The target was the type II toxin-antitoxin system HicA family toxin from Neptunevirus.

Target sequence: MSRSTRPLKMKEAMQLILQNGASVTPGGKHLKVTHPLHERVFTLPRGGSNKRPTLSPGMSSELVKYLRQCKELAAV

Starting nanobody (VHH), numbered sequentially along the chain: QLQLVESGGGLVQAGGSLRLSCTASGSTYAMGWFRQGPGKEREFVAVINTKRGDTSYVDSVKGRFTISRDNAKNTLYLQMNSLKSEDTAVYYCAARLRSDTGDWYWGKGTRVTVSS

Computed backbone of the complex, before any changes:
């Protein structure tokens, strides 16, 4: 089975985070993604000197999975 | 038995502000506000994580409502600014006690009416 998740640009990742009710805050060398109902904090790399960082396919897939969990936890 | 007691509802003109309060009788994992408008289903408004303090809001209230908590008083607040007629509803305080369950505990609600 082939993976279908495309690598997300950082801007796309940020939009997706906000659309799913999560937040991003600085956390030292990384960015922290949180949702009030999710017990785990998800981490993202900070952008370096590169202007348009792209998340790896693996990290992009894990972020999407994390955000799906956030949406499910917020359901009534 | 967790008890949630809301206050602060009332009648306010469009464009006005109100602050809702909710006191919890015990420890919580997360607390939030839901609302039910006339003839509508109860809908999510805002939630805050009790330890981390991070928040989430429904899109229709972003930038107008602010959820916050006073840890020492175990009290949840909802500051509601720029109120609109569609914000008219009974507002319910809600809490989750644990991260691994989806059950919400509910207050009795406080009525907010926004008139034009």
């Amino acid at each position: 089975m082939s993976r279908s998740t495309r690598p997300l640009k950082m801007k796309e990742a940020m939009q997706l985070i906000l659309q799913n009710g999560a937040s991003v805050t600085p956390g030292g060398k990384h960015l922290k993604v949180t949702h009030p109902l999710h017990e785990r904090v998800f981490t993202l790399p900070r952008g370096g000197s590169n202007k348009r960082p792209t998340l790896s396919p693996g990290m992009s897939s894990e972020l999407v999975k994390y955000l799906r969990q956030c949406k499910e936890l917020a359901a009534v | 038995q967790l008890q949630l007691v809301e206050s602060g509802g009332g009648l306010v003109q469009a464009g006005g502000s109100l602050r809702l309060s909710c006191t919890a009788s015990g420890s919580t994992y997360a607390m939030g506000w839901f609302r039910q408008g006339p003839g509508k289903e109860r809908e999510f408004v805002a939630v805050i994580n009790t330890k981390r303090g991070d928040t989430s809001y429904v899109d229709s209230v972003k930038g107008r409502f602010t959820i916050s908590r006073d840890n020492a008083k175990n009290t949840l607040y909802l500051q509601m600014n720029s109120l609109k007629s569609e914000d008219t509803a009974v507002y319910y305080c809600a809490a989750r006690l644990r991260s691994d369950t989806g059950d919400w505990y509910w207050g009795k609600g406080t009525r907010v009416t926004v008139s034009s």

All structures and changes in binding described here are computed predictions, and none was measured.

## Mutant 1: D54→L

The swap D54→L scored about level with the starting design, which served as the baseline. The binder's aspartate had lain against target T34 and P36 and hydrogen-bonded to T34. Leucine kept the packing but could not form the bond, and several contacts elsewhere were exchanged. The bond to T34 therefore appeared dispensable, although the swap was not kept.

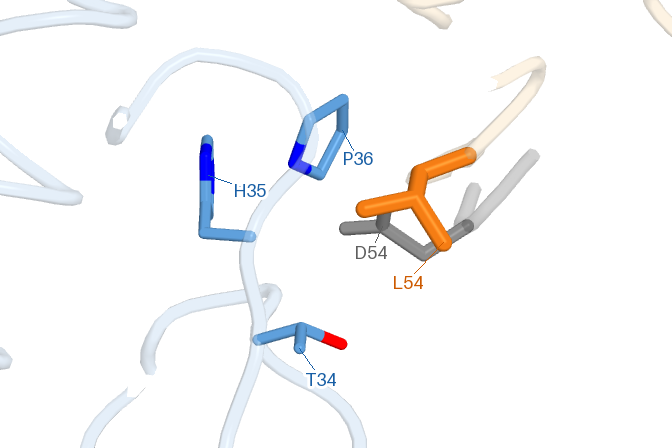
D54→L beside target T34, H35 and P36, with the old side chain in gray, the new one in orange and target residues in blue. The close-ups each come from a single predicted structure, whose polar contacts are dashed; only those that persist from model to model count as bonds in the text.

## Mutant 2: A30→L and R96→L

Combining A30→L with R96→L gave a mutant predicted to bind far worse than the baseline. Binder A30 had only grazed target P36 and L37, while R96 had rested on L37 and hydrogen-bonded to the backbone of target L73. The mutant could not be placed reliably on the target, so crowding at position 30 and the loss of the arginine both remained possible causes.

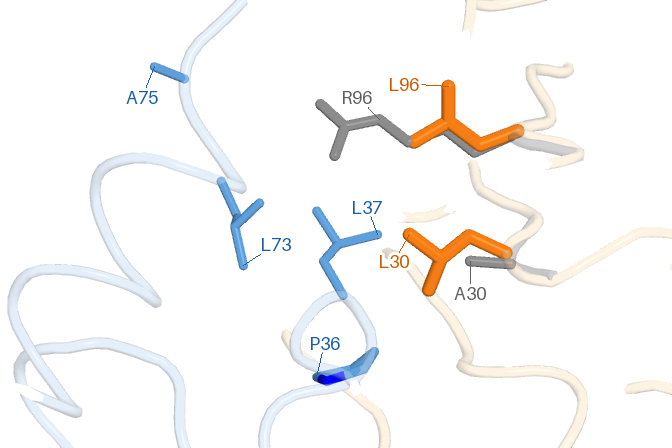
A30→L and R96→L, laid onto the baseline's pose, near target P36, L37, L73 and A75.

## Mutant 3: S56→Y

On its own, S56→Y scored far below the baseline. The binder's small serine had hydrogen-bonded to the backbone of target G21, in a strand, while touching P36 in the adjacent loop. With tyrosine, the binding mode became uncertain. Its hydroxyl sits at the end of a bulky ring, and probably could not reproduce such a close approach.

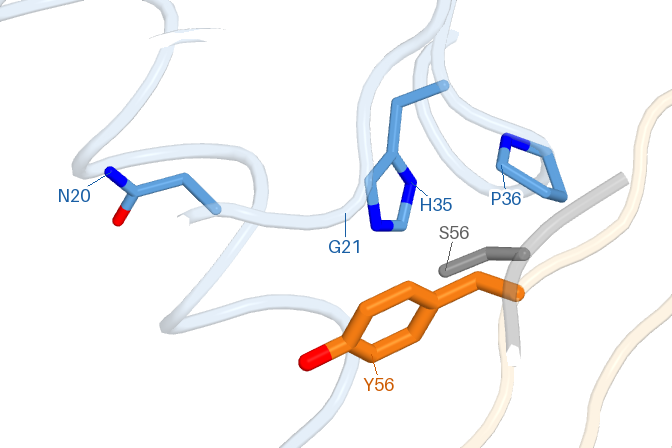
S56→Y with target N20, G21, H35 and P36.

## Mutant 4: S56→V and R96→K

The pair S56→V and R96→K was inferior to the baseline by the score. Valine lacks the hydroxyl that serine had offered to target G21, and lysine keeps the charge of arginine but not the shape of the side chain that had met target L37 and L73. No dependable model of the complex emerged, and the two effects could not be separated.

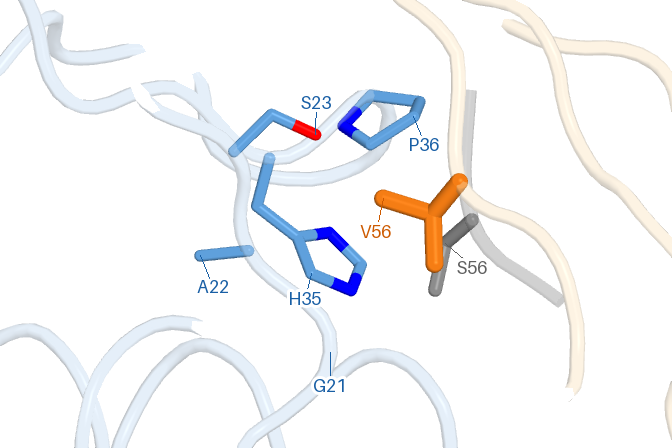
S56→V among target G21, A22, S23, H35 and P36.

## Mutant 5: Y29→T and R96→H

Predicted binding was essentially unchanged by Y29→T with R96→H, and the baseline stood. Binder Y29 had packed against target L37 and hydrogen-bonded to the backbone of E39, whereas threonine merely brushed P36. Histidine preserved both roles of R96, touching target L37 and bonding to the L73 backbone. A new bond from binder R52 to the backbone of target E39 may have offset the loss of the tyrosine.

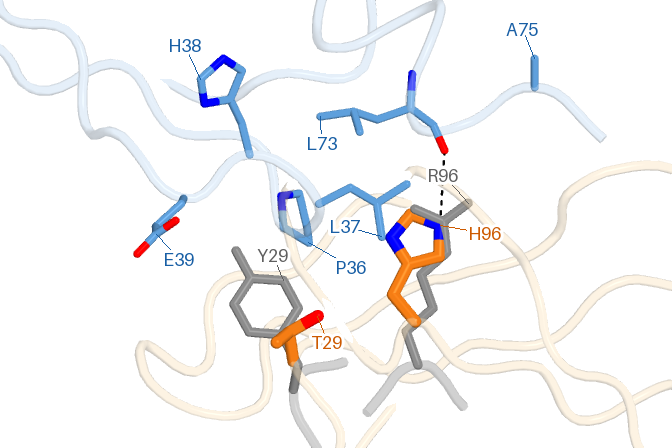
Y29→T and R96→H with target P36 to E39, L73 and A75.

## Mutant 6: R52→P and S56→M

With R52→P and S56→M, the nanobody was predicted to bind much more weakly. Both original residues had hydrogen-bonded to the target's backbone, R52 at H35 and H38, and S56 at G21. Neither new side chain can donate such a bond, and proline also restricts the binder's loop. These explanations were tentative, since the mutant's position on the target was unresolved.

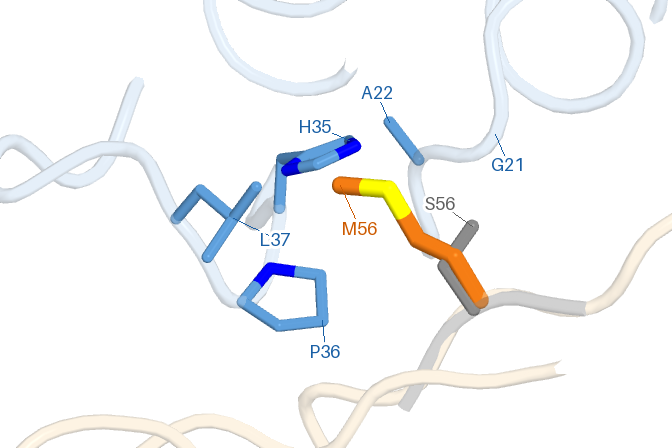
S56→M, superposed on the baseline's pose, beside target G21, A22 and H35 to L37.

## Mutant 7: S56→Y and S99→P

The mutant carrying S56→Y and S99→P scored below the baseline. It lacked the serine hydroxyls that had bonded to target G21 and E39, respectively, and had no well-defined binding mode. The decline was smaller than with S56→Y alone, which suggested that proline at 99 softened the penalty, though no contacts showed how.

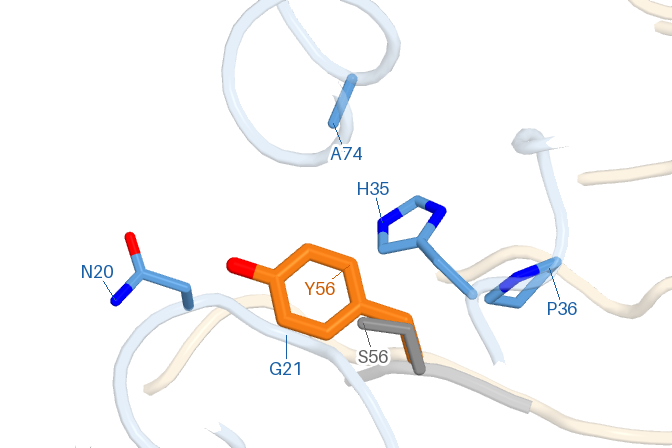
S56→Y near target N20, G21, H35, P36 and A74.

## Mutant 8: D54→L and S99→Y

Pairing D54→L with S99→Y left the score about where it was, and neither swap was retained. Leucine again lay against target T34 and P36, while tyrosine replaced the serine's hydrogen bond to target E39 with packing. Binder W104 gained contacts with target A75 and V76, but some contacts with the target's H35–E39 loop disappeared. Read alongside mutant 1, this suggested that position 99 did not need its hydrogen bond.

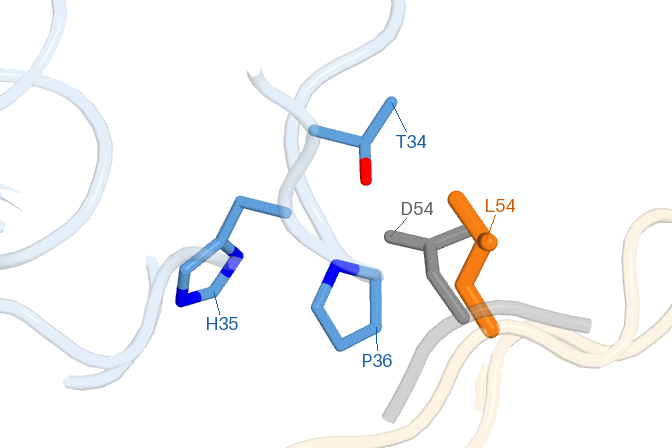
D54→L next to target T34, H35 and P36.

## Mutant 9: I48→V and D54→H

Worse binding was predicted for I48→V together with D54→H. Binder I48 had made only marginal contact with target P36, so shortening it may have mattered more within the nanobody. Histidine at 54 put a rigid ring where both aspartate and leucine had fitted against target T34 and P36. The modelled complex was too uncertain to implicate either swap.

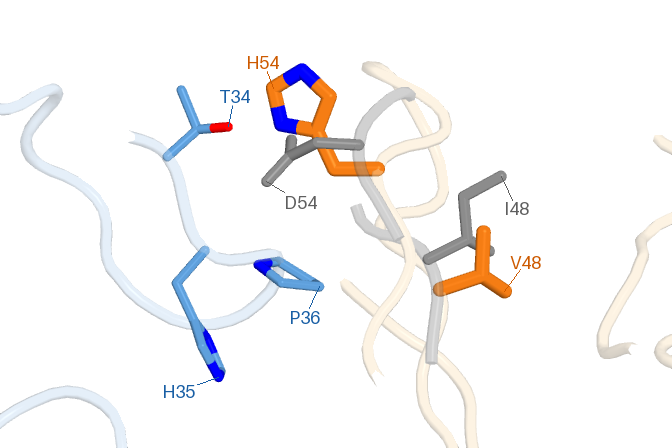
I48→V and D54→H with target T34, H35 and P36.

## Mutant 10: R52→H and D54→A

The double swap R52→H and D54→A fell far below the baseline in score. It shortened two binder side chains that had engaged one stretch of the target, R52 at the backbone of H35 and H38, and D54 at T34 and P36. Alanine offers much less packing surface than the tolerated leucine, which may have contributed, but the new contacts could not be established.

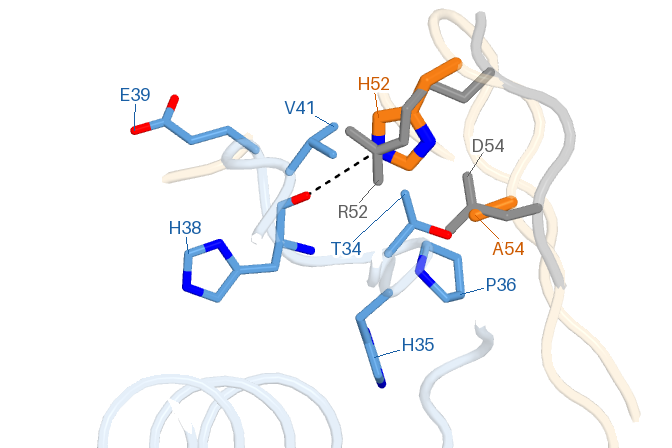
R52→H and D54→A beside target T34 to P36, H38, E39 and V41.

## Mutant 11: R96→A

The single swap R96→A was predicted to weaken binding. A methyl group replaced the long side chain that had reached both target L37 and the backbone of L73, and no trustworthy arrangement of the two proteins was found. Given that histidine had been tolerated in mutant 5, alanine may simply have been too small for this position.

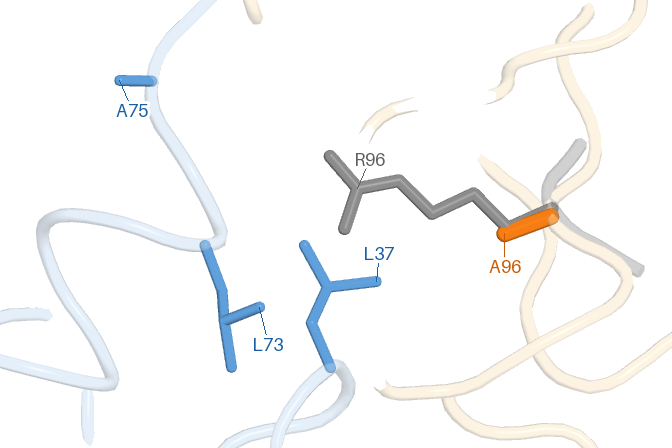
R96→A with target L37, L73 and A75.

## Mutant 12: R52→L and T55→P

By the score, R52→L with T55→P was far inferior to the baseline. Leucine cannot make the arginine's bonds to the backbone of target H35 and H38. Binder T55 had only skimmed target G21, S23 and P36, but a proline there could have distorted the backbone carrying its neighbours D54 and S56. With the mutant's placement in doubt, neither explanation could be preferred.

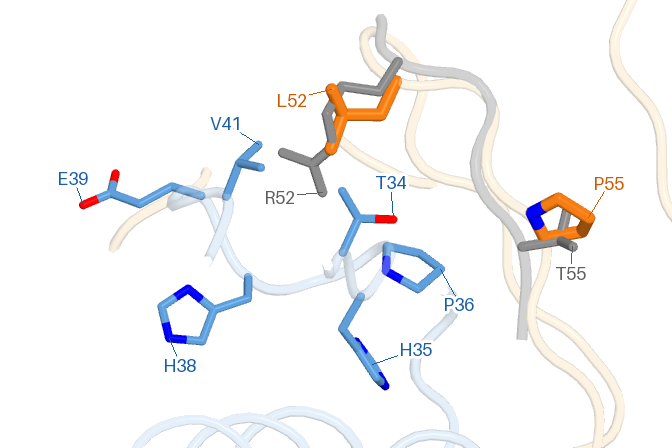
R52→L and T55→P, overlaid on the baseline's pose, near target T34 to P36, H38, E39 and V41.

## Mutant 13: G102→R

The swap G102→R scored above the baseline and was carried forward. Glycine had made no lasting contact, whereas the binder's new arginine lightly touched E72 and L73 in a target helix. A long, positively charged side chain plausibly suited the acidic E72, although so light a contact did not fully explain the gain.

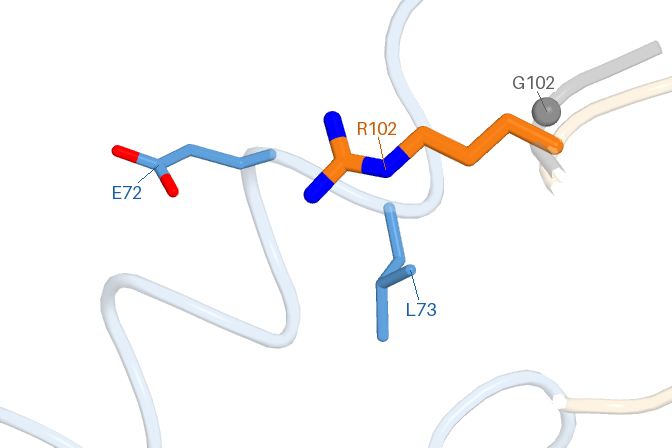
G102→R beside target E72 and L73.

## Mutant 14: R52→Y and S99→P

Added to the baseline containing R102, R52→Y and S99→P were predicted to tighten binding, and both were kept. Tyrosine gave up the arginine's bonds to target H35 and H38 and found no stable partner. Proline lost the serine's bond to target E39 but still packed against it.

The gains lay elsewhere: binder F44 met target A74, and W104 bonded to the backbone of target A75 and touched V76. Meanwhile, binder D54 lost its bond to target T34, and R96 its packing against target L37. Proline may have stiffened the binder's loop favorably, in keeping with mutant 7, but neither swap was tested alone.

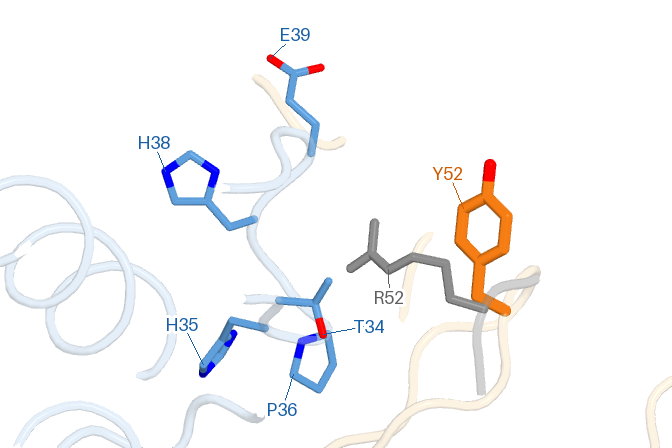
R52→Y with target T34 to P36, H38 and E39.

## Mutant 15: V47→I

The mutant with V47→I scored far below the new baseline. Like valine, isoleucine packed against target P36 and L37, and binder S56 gained packing against target G21. However, binder F44 and W104 no longer rested on target A74 and V76, respectively, and a salt bridge present in the baseline between binder R102 and target E72 was lost. One extra carbon in a snug site may have shifted the nanobody away from the target's C-terminal end.

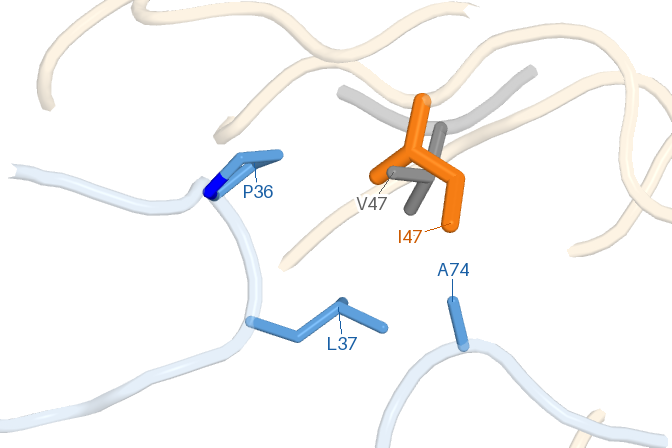
V47→I against target P36, L37 and A74.

## Mutant 16: Y29→R and V47→T

Much weaker binding was predicted when Y29→R was combined with V47→T. Both original binder residues had touched target L37, and V47 had also touched P36. The swaps brought a charge and a hydroxyl to this nonpolar patch, where burying either would probably be costly. That reading rested on chemistry alone, as the complex could not be modelled with confidence.

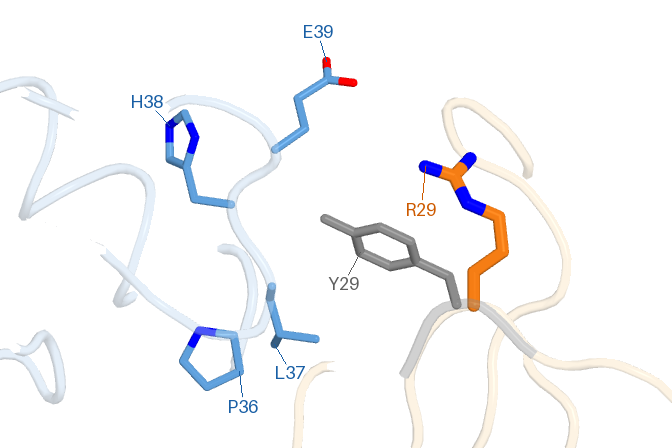
Y29→R, placed on the baseline's pose, near target P36 to E39.

## Mutant 17: N49→G

The swap N49→G was inferior to the baseline by the score. The binder's asparagine had both packed against target P36 and hydrogen-bonded to its backbone, whereas glycine scarcely reached it. Binder Y52 gained contacts with target T34 and V41, and D54 regained its bond to T34. Binder R102 lost its salt bridge to target E72, however, and W104 its hold on target A75 and V76. Asparagine thus seemed to help position the wider interface.

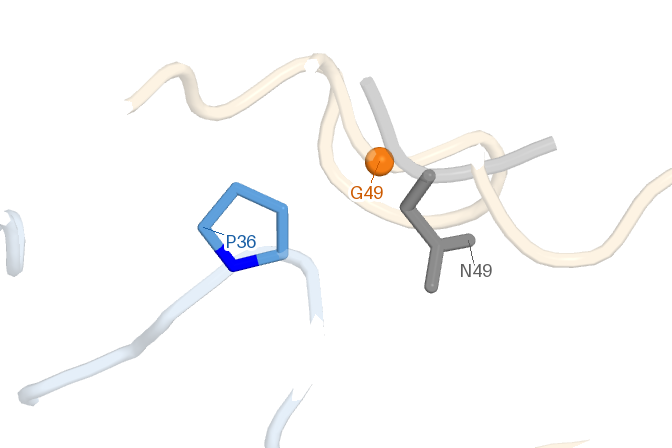
N49→G beside target P36.

## Mutant 18: R96→V and D100→N

Together, R96→V and D100→N gave a nanobody predicted to bind better, which became the baseline. Valine surrendered the bond to the backbone of target L73 and only just reached L37. Binder D100 had had no consistent contact, but N100 formed a backbone-to-backbone hydrogen bond with target L37 and also bonded to the backbone of E39.

Removing a negative charge near that glutamate may have let the two loops approach. The pair scored higher even though binder W104 and W106 lost their contacts with the target's A75–V76 tail, but each swap's share was unknown.

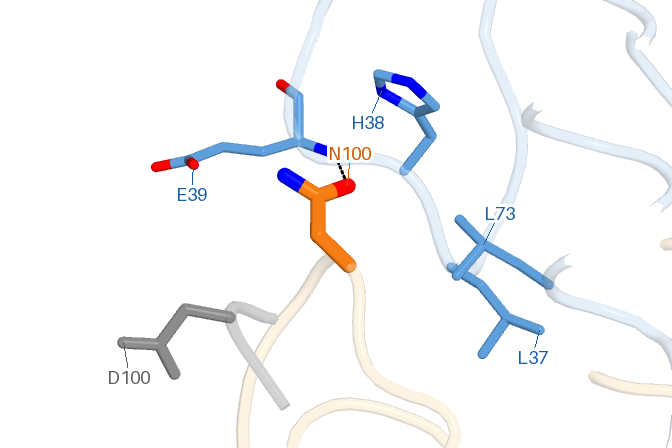
D100→N, with the old binder laid onto the new pose, near target L37, H38, E39 and L73.

## Mutant 19: Y29→F and N49→S

The combination of Y29→F and N49→S scored below the baseline. Phenylalanine kept the tyrosine's packing against target L37. Serine still touched target P36 but lacked the asparagine's hydrogen bond to its backbone, perhaps being too short. That loss echoed mutant 17, although an effect of Y29→F could not be excluded.

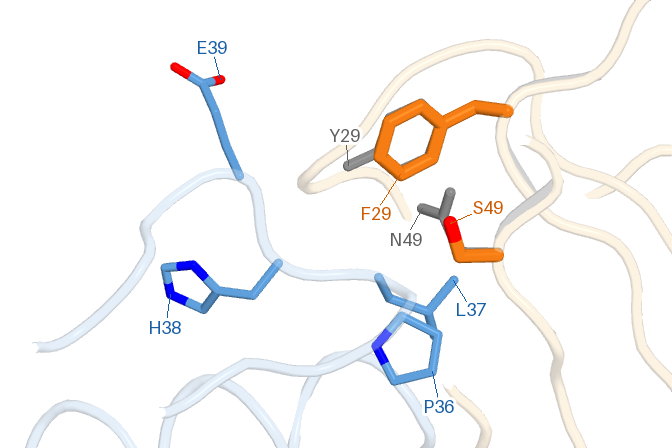
Y29→F and N49→S with target P36 to E39.

## The final design and what the predictions favor

The best design was mutant 18, which carried R52→Y, R96→V, S99→P, D100→N and G102→R. It scored far above the starting nanobody, and its interface was predicted with moderate confidence.

Final sequence: QLQLVESGGGLVQAGGSLRLSCTASGSTYAMGWFRQGPGKEREFVAVINTKYGDTSYVDSVKGRFTISRDNAKNTLYLQMNSLKSEDTAVYYCAAVLRPNTRDWYWGKGTRVTVSS

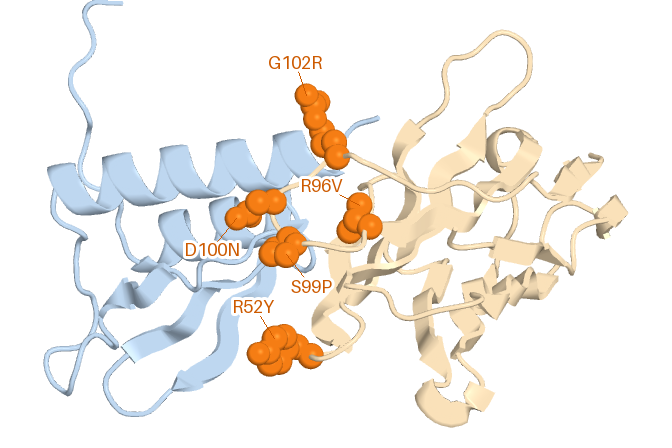
The whole final complex, with the target in pale blue, the binder in pale orange and side chains that differ from the start as orange spheres.

The modelled interface centred on P36 and L37 in the target's loop. Binder V47, N49, D54 and S56 surrounded the proline, while Y29, V47 and W104 covered the leucine. Toward the target's C-terminus, binder R102 met L73, F44 met A74, and F34 and R42 met V76. Binder K62 added a bond to the backbone of target L18.

The predictions favor closely fitted nonpolar and aromatic side chains around this loop, particularly valine at 47, supported by hydrogen bonds to the target's backbone. Those bonds came from asparagine at 49 to target P36, serine at 56 to G21, and asparagine at 100 to L37 and E39. Arginine is favored over glycine at 102, near target E72, while position 54 accepted either aspartate or leucine. Binder Y52 with P99, and V96 with N100, are supported as pairs.

The same predictions argue against extra bulk at binder positions 47 and 56, against shortening N49, and against cutting position 96 down to alanine. Less certainly, because the swaps came in pairs, they disfavor proline at 52 or 55 and the combination of a charge at 29 with a polar side chain at 47, beside target L37.